# A nanobody against a Cro/C1-type helix-turn-helix protein

Near the end of a helix in the target, a Cro/C1-type helix-turn-helix DNA-binding protein from Bacteroidales, sits a glutamate that all three binding loops of the starting nanobody (VHH) reached in the model. The structures and binding effects described here came from computation, and none was measured.

Target sequence: MEKSEVLKKIGSKISELRESRKMSLQDLCDKCDFEKPNLVRIEKGRNNLTIGTLLKICQGLDIKLVDIVDVE

Starting nanobody: QVQLVESGGGSVQAGGSLRLSCAASGSVSSFFAMGWFRQAPGKEREGVAALYVLTRIAYYADSVKGRFTVSLDNAKNTVYLQMNSLKPEDTALYYCAAVSQPGGDILDPERYDYWGQGTQVTVSA

Backbone model:
Amino acid sequence: MEKSEVLKKIGSKISELRESRKMSLQDLCDKCDFEKPNLVRIEKGRNNLTIGTLLKICQGLDIKLVDIVDVE
Amino acid sequence: QVQLVESGGGSVQAGGSLRLSCAASGSVSSFFAMGWFRQAPGKEREGVAALYVLTRIAYYADSVKGRFTVSLDNAKNTVYLQMNSLKPEDTALYYCAAVSQPGGDILDPERYDYWGQGTQVTVSA
């Protein structure tokens, strides 16, 4: 699977999980200490992600890392 | 372009079951959410059941919770609605719908861009 495809699927999964929890982009940004433009790029799959960034998102969504990265 | 085609509708007595299918002409993995909507004569179209395509997290209207189950088969590009314990009040034209973008209430019909033609479900007392 191509890197860009993986990043797009992870980003879409973050959007689904955030929306399912009735959270706005700003709500997740506040929990993760992100600026909104950065989260938008992440959800669109436009940013390469570090493990540290993924862990912040997992904490903000109250999920496990496997819940985001299982995209195959 | 993308076409959604419903099937599985019909007439059934109260307490019966039906399974609706919605075949997509393209890959369902390109959608963000898919779901089922219905419109009874003289009423507005309402959300019945929908799911997020990647996580499969599903939502149901209160009137169908515990009786209906929405599911997705990626290999067949098909979303299903299993309807059990049917009531006369479930009589309606049932539509499959899909949307490619996040945002909004997953059960709000105005959110959805792609629609099928509908399949009739009639539940007699």

Residues are numbered sequentially along each chain, with no antibody numbering scheme. The glutamate was target E19, and the site ran along its helix from S12 to S20, with K22 in the loop beyond. Every mutation was made in the binder and compared with the parent, meaning the best design up to that point.

## Trial 1: P102G

Binder P102, in CDR3, only grazed target S15 and E19. P102G was predicted to render the binder far less potent at binding the target.

The variant had no reliable pose, which such light contacts hardly explain. Proline restricts the backbone and glycine frees it, so the ring may have held CDR3 in shape. The starting design remained the parent.

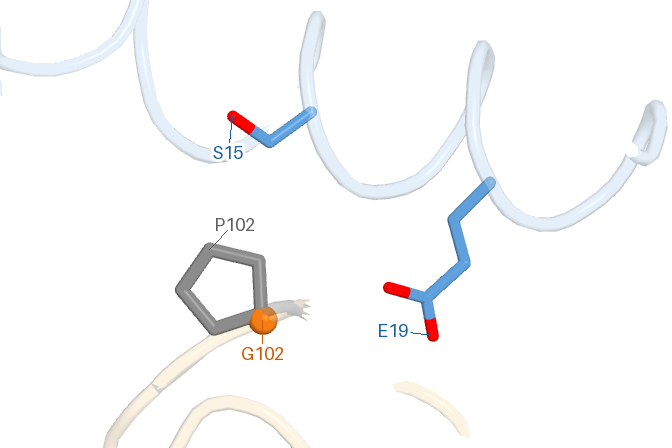
P102G laid onto the parent's pose near target S15 and E19, with the old side chain in gray, the new one in orange and target residues in blue. Dashes in these pictures mark polar contacts in a single prediction; the description keeps to bonds found in a majority of the models.

## Trial 2: F32H

In CDR1, binder F32 lay against target S15, E16 and E19. With F32H, the binder was expected to bind much worse.

No convincing complex emerged, and F32 stayed. Histidine is aromatic but smaller and more polar, so it probably covered this patch of helix less well.

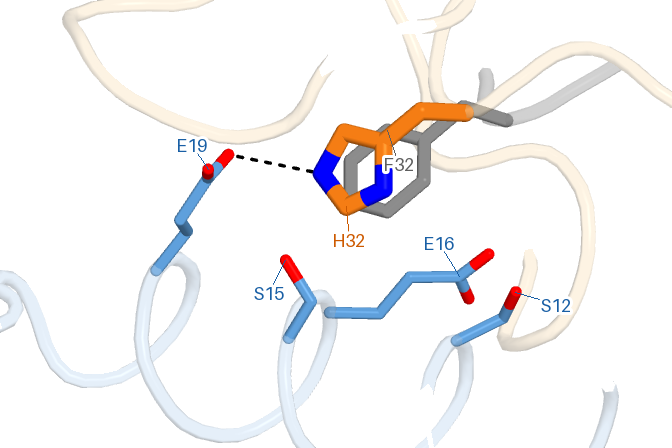
F32H beside target S12, S15, E16 and E19.

## Trial 3: F32Y

F32Y added a hydroxyl to the same ring, which rested on target S15, E16 and E19. Its predicted effect on target engagement was a large reduction from the parent.

The variant could not be placed with confidence and was dropped. Keeping the ring was not enough, perhaps because the hydroxyl lacked room or a hydrogen-bond partner.

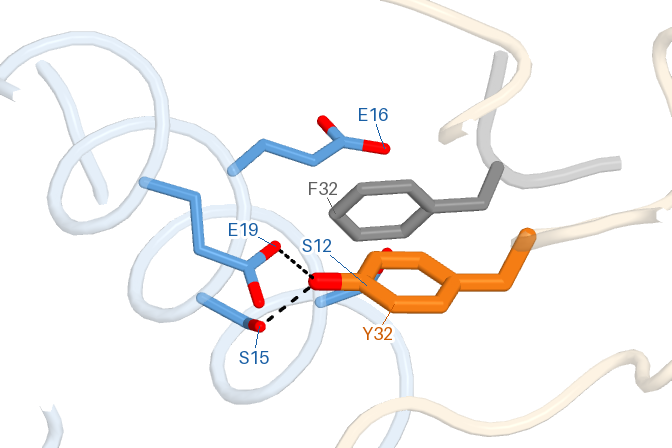
F32Y with target S12, S15, E16 and E19.

## Trial 4: T55E

Binder T55, in CDR2, nestled against target K13, E16 and L17, hydrogen bonding to E16 through both backbone and side chain. The computed outcome of T55E was a large loss of binding.

The pose became uncertain, and T55 was kept. A glutamate might have paired with target K13, but it would also replace a hydroxyl donor with a negative charge beside E16, a likely source of repulsion.

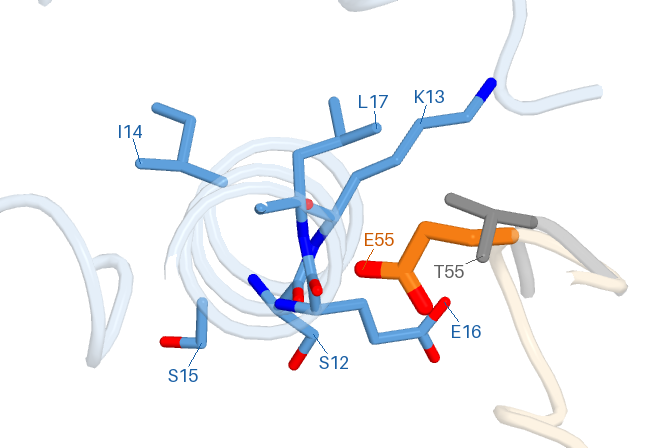
T55E laid onto the parent's pose along target S12 to L17.

## Trial 5: Y52M

Binder Y52, also in CDR2, covered target E16, E19 and S20 and hydrogen bonded to E19. Relative to the parent, Y52M made a much poorer predicted binder.

It gave no trustworthy pose and was set aside. Methionine offers greasy bulk but neither a flat ring nor a hydroxyl, so both the packing and the bond to E19 probably suffered.

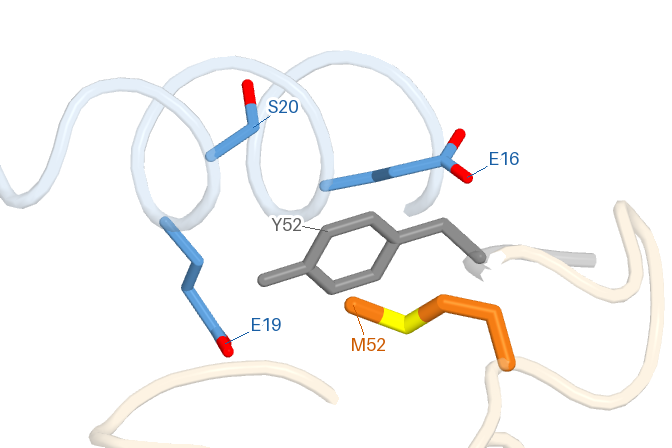
Y52M facing target E16, E19 and S20.

## Trial 6: R111H

From CDR3, binder R111 formed a salt bridge with target E19. R111H rendered the binder much less potent in the prediction.

Its placement on the target was unresolved, so R111 stayed. Histidine is shorter than arginine and mostly uncharged at neutral pH, and presumably could not maintain the ion pair.

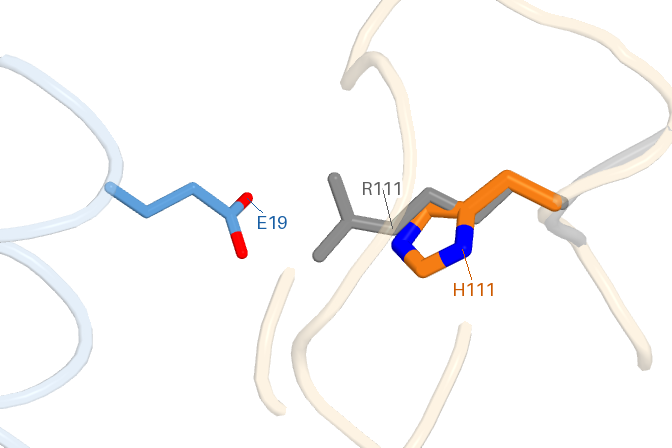
R111H laid onto the parent's pose near target E19.

## Trial 7: F32N

F32N put a small amide in place of the binder ring that met target S15, E16 and E19. With this mutation, the binder was predicted to bind far worse.

There was no dependable pose, and the parent stood. Although these target residues are polar, their carbon atoms offer a surface for packing, much of which asparagine would probably leave uncovered.

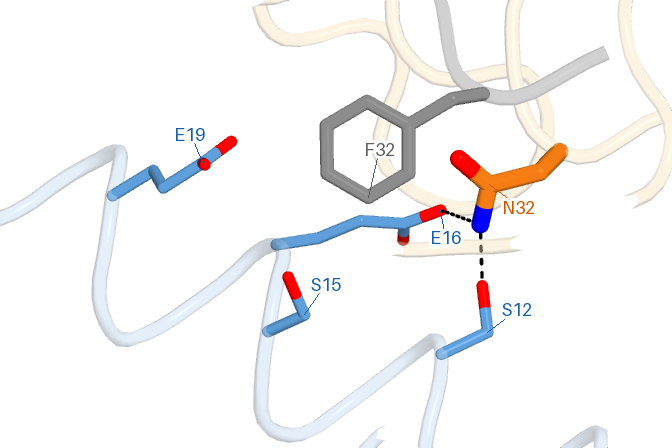
F32N near target S12, S15, E16 and E19.

## Trial 8: Y52L

Y52L substituted a branched hydrocarbon for the tyrosine that lay over target E16, E19 and S20 and hydrogen bonded to E19. Modelled target engagement fell far below the parent's.

The binding geometry was left in doubt, and Y52 was retained. Together with methionine, leucine suggested that hydrophobicity alone could not replace tyrosine's shape and hydroxyl.

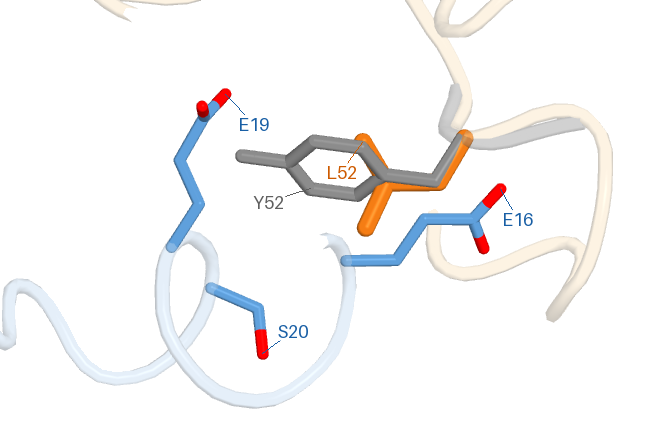
Y52L laid onto the parent's pose at target E16, E19 and S20.

## Trial 9: G103A

Binder G103, in CDR3, made a backbone hydrogen bond to target E19. The predicted outcome of G103A was a loss of binding.

The drop was less severe than in the earlier trials, but the pose was still unreliable and glycine stayed. Alanine has the same backbone groups, so its methyl may have crowded the contact or disfavored the loop conformation that presented them.

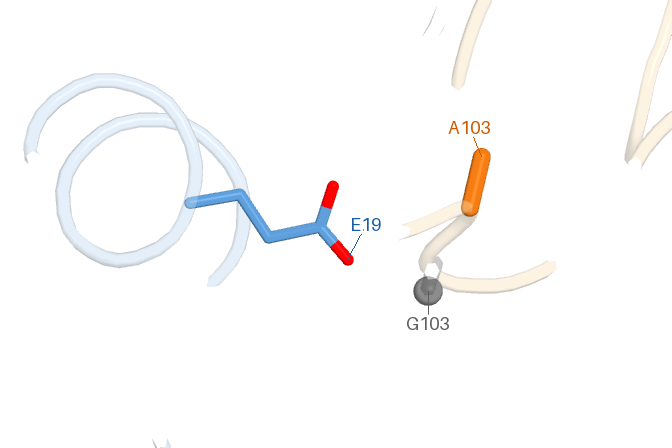
G103A next to target E19.

## Trial 10: F32K

F32K brought a positive charge to the position where phenylalanine leaned on target S15, E16 and E19. Compared with the parent, it made a far poorer binder in the model.

No clear binding mode was found, and the mutation was discarded. Nearby glutamates did not guarantee that lysine would fit. Like the other replacements here, it pointed to a need for a snug nonpolar ring.

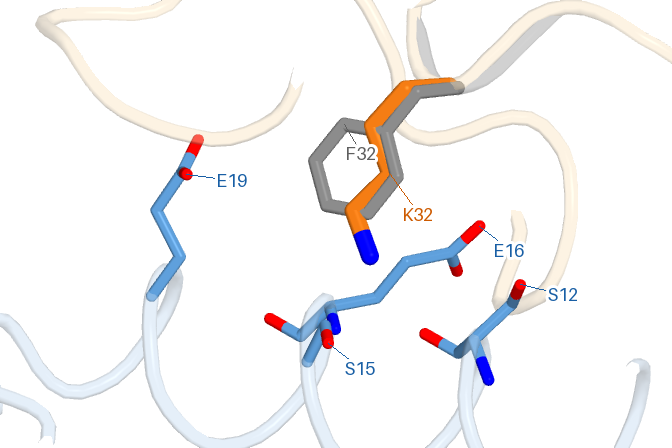
F32K laid onto the parent's pose by target S12, S15, E16 and E19.

## Trial 11: Y52H

Y52H exchanged the phenol that touched target E16, E19 and S20 for an imidazole. It was predicted to leave the binder far less potent.

The complex could not be modelled confidently, so the parent was unchanged. Histidine has a ring and can donate a hydrogen bond, but it probably fell short of the point where tyrosine met E19.

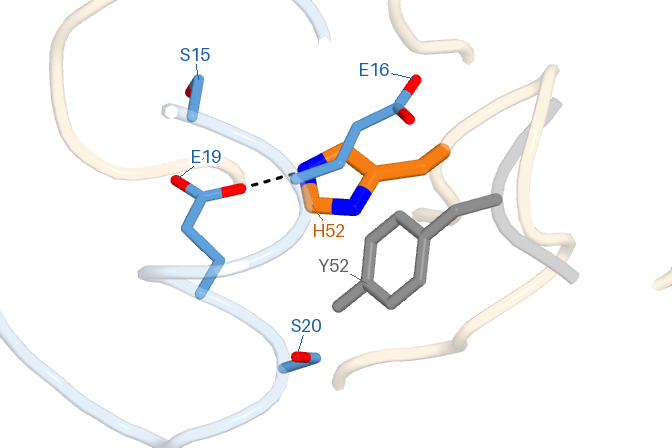
Y52H with target S15, E16, E19 and S20.

## Trial 12: I57N

Binder I57, in CDR2, rested on target S20. If I57N was made, the binder was expected to bind much worse.

The variant had no well-defined pose and was not kept. A polar amide might seem a natural partner for serine, but isoleucine's nonpolar bulk probably mattered more, either against the helix or in supporting its own loop.

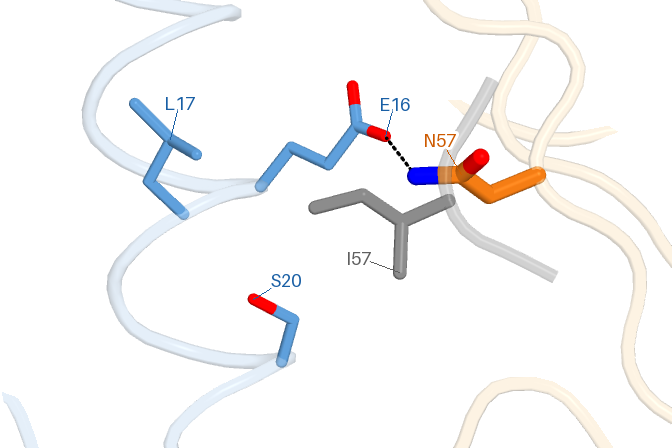
I57N near target E16, L17 and S20.

## Trial 13: Y52D

Y52D placed a short acid where tyrosine had spanned target E16, E19 and S20 and bonded to E19. The computed effect on engagement was a steep decline from the parent.

No credible pose resulted, and tyrosine stayed. Besides losing the ring and hydroxyl, aspartate would bring a negative charge toward the target's glutamates, probably adding repulsion.

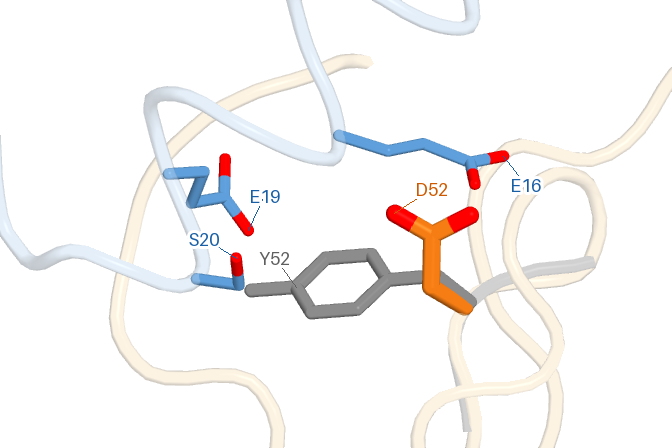
Y52D laid onto the parent's pose opposite target E16, E19 and S20.

## Trial 14: Y52N

Y52N tried a neutral amide in place of the same tyrosine, with its packing on target E16, E19 and S20 and its bond to E19. The outcome was a large predicted loss of binding.

This variant also lacked a settled pose and was dropped. Charge was therefore unlikely to be the whole problem with aspartate. The replacements tried here all lacked tyrosine's combination of a broad ring and a far-reaching donor.

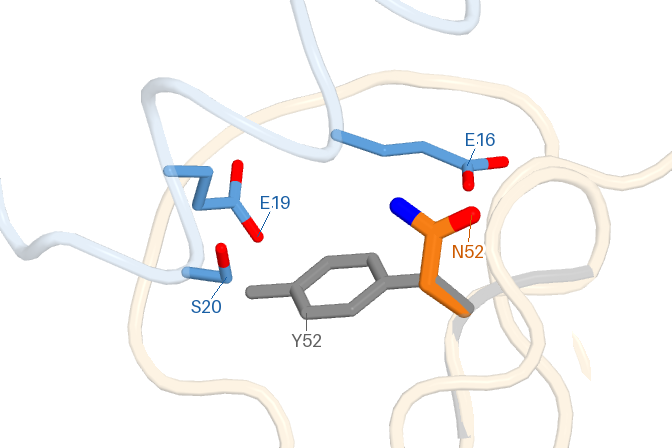
Y52N laid onto the parent's pose beside target E16, E19 and S20.

## Trial 15: Y59G

Binder Y59, at the end of CDR2, lay against target S20 and hydrogen bonded to its backbone. Relative to the parent, Y59G made a better predicted binder.

G59 had no persistent contact with the target, so the contacts did not explain the gain. Removing the bulky ring may have let the rest of CDR2 settle more comfortably on the helix. The Y59G design became the parent.

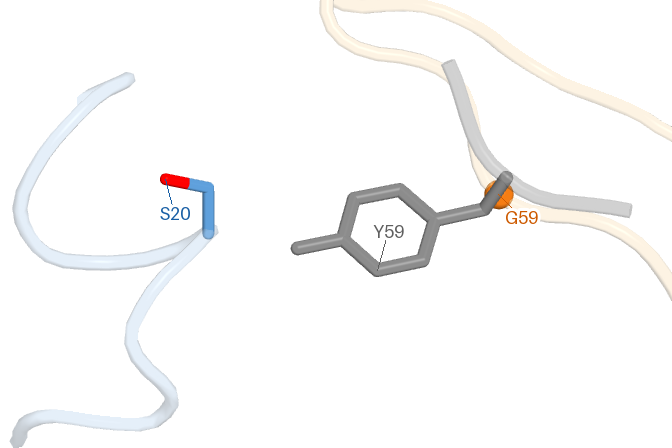
Y59G near target S20.

## Trial 16: L54H

Binder L54, in CDR2, touched target S12, K13 and E16, and its backbone hydrogen bonded to E16. L54H was predicted to render the binder more potent than the Y59G parent.

H54 no longer packed against K13, but it kept the contacts with S12 and E16 and the backbone bond, and added a side-chain hydrogen bond to E16. That polar partner for the carboxylate, which leucine could not supply, probably accounted for the gain. The parent now carried Y59G and L54H.

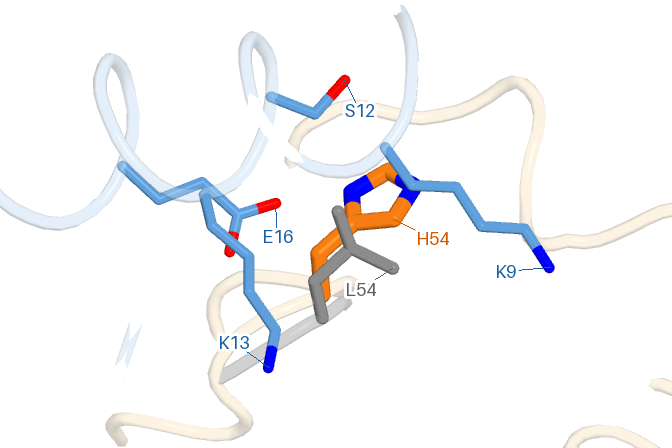
L54H among target K9, S12, K13 and E16.

## Trial 17: R111K

R111K kept the positive charge of the binder residue that formed a salt bridge with target E19. With this mutation, the binder was expected to bind worse.

K111 made no steady contact with the target, and R111 was retained. Considered alongside histidine, lysine suggested that the bridge depended on arginine's reach and broad guanidinium group as well as its charge.

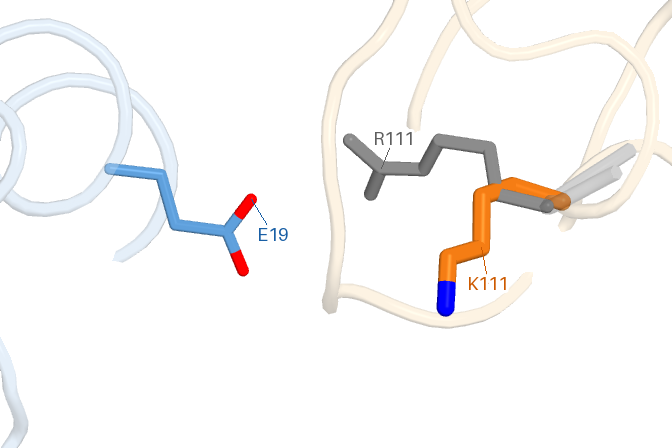
R111K with target E19.

## Trial 18: G104K

Binder G104, in CDR3, was only in glancing contact with target E19. The modelled effect of G104K was improved engagement relative to the parent.

K104 merely brushed target E19 and K22 and formed no salt bridge, so direct contacts offered little explanation. A looser attraction to the target's glutamates, or a less flexible loop, may have helped. G104K joined Y59G and L54H in the parent.

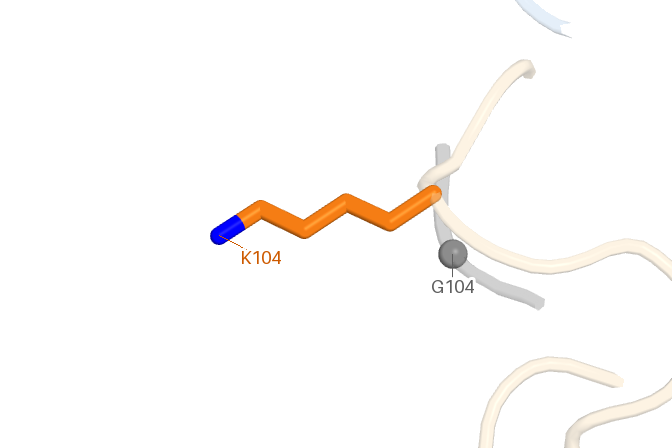
G104K, with no target residue close enough to be drawn.

## Trial 19: Y52L

Y52L was tried on this updated parent, in which Y52 still covered target E16, E19 and S20 and hydrogen bonded to E19. The predicted outcome was a large loss of binding.

As in trial 8, the variant had no reliable pose, and Y52 was kept. The gains elsewhere had apparently not made its ring and hydroxyl dispensable.

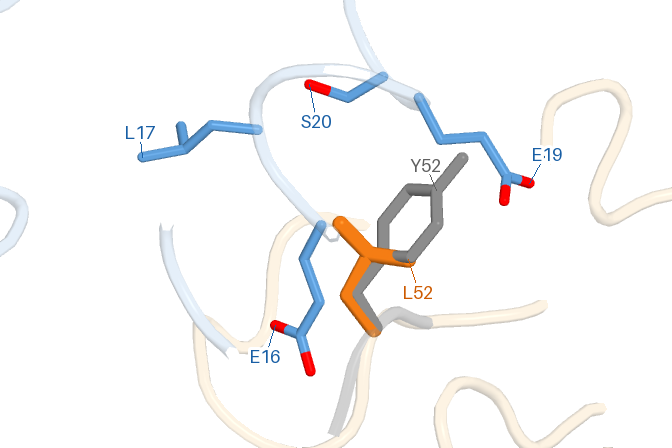
Y52L laid onto the parent's pose near target E16, L17, E19 and S20.

## The resulting design

The best design combined L54H, Y59G and G104K. It was predicted to bind far better than the starting nanobody, with moderate confidence in the modelled interface. That interface also included a backbone hydrogen bond from binder V53 to target E16, which could not be assigned to any one mutation.

Final nanobody: QVQLVESGGGSVQAGGSLRLSCAASGSVSSFFAMGWFRQAPGKEREGVAALYVHTRIAGYADSVKGRFTVSLDNAKNTVYLQMNSLKPEDTALYYCAAVSQPGKDILDPERYDYWGQGTQVTVSA

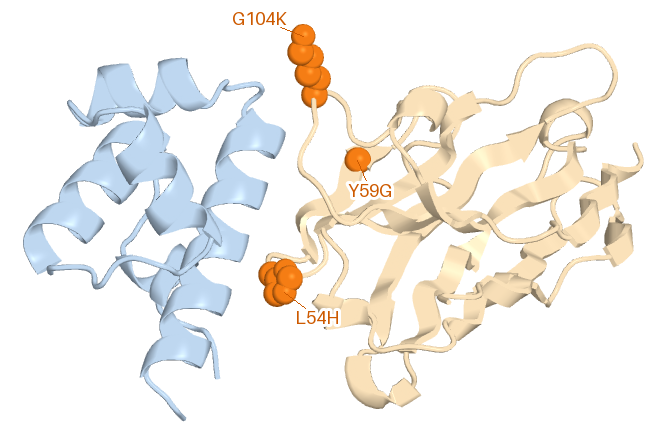
The whole final complex, with the target in pale blue, the binder in pale orange and side chains that differ from the start as orange spheres.

## What this target wants from a binder

The predictions favored a binder built around target E16 and E19. At E16, they favored hydrogen-bond donors from CDR2: the backbone of binder residues 53 to 55, threonine at 55, and histidine over leucine at 54. At E19, they favored tyrosine at binder position 52, arginine at 111 and glycine at 103, whose backbone met the glutamate.

Around these polar contacts, the models preferred phenylalanine at 32 against target S15, E16 and E19, isoleucine at 57 against target S20, and proline at 102, probably for loop shape. The periphery offered room for change, with glycine preferred to tyrosine at 59 and lysine to glycine at 104, though neither gain came with a firm new contact.

The predictions argued against acidic side chains at binder positions 52 and 55, facing the target's glutamates, and against more polar replacements at 32 and 57. They also argued against assuming that similar residues are interchangeable, since F32Y, G103A and R111K all lowered predicted binding.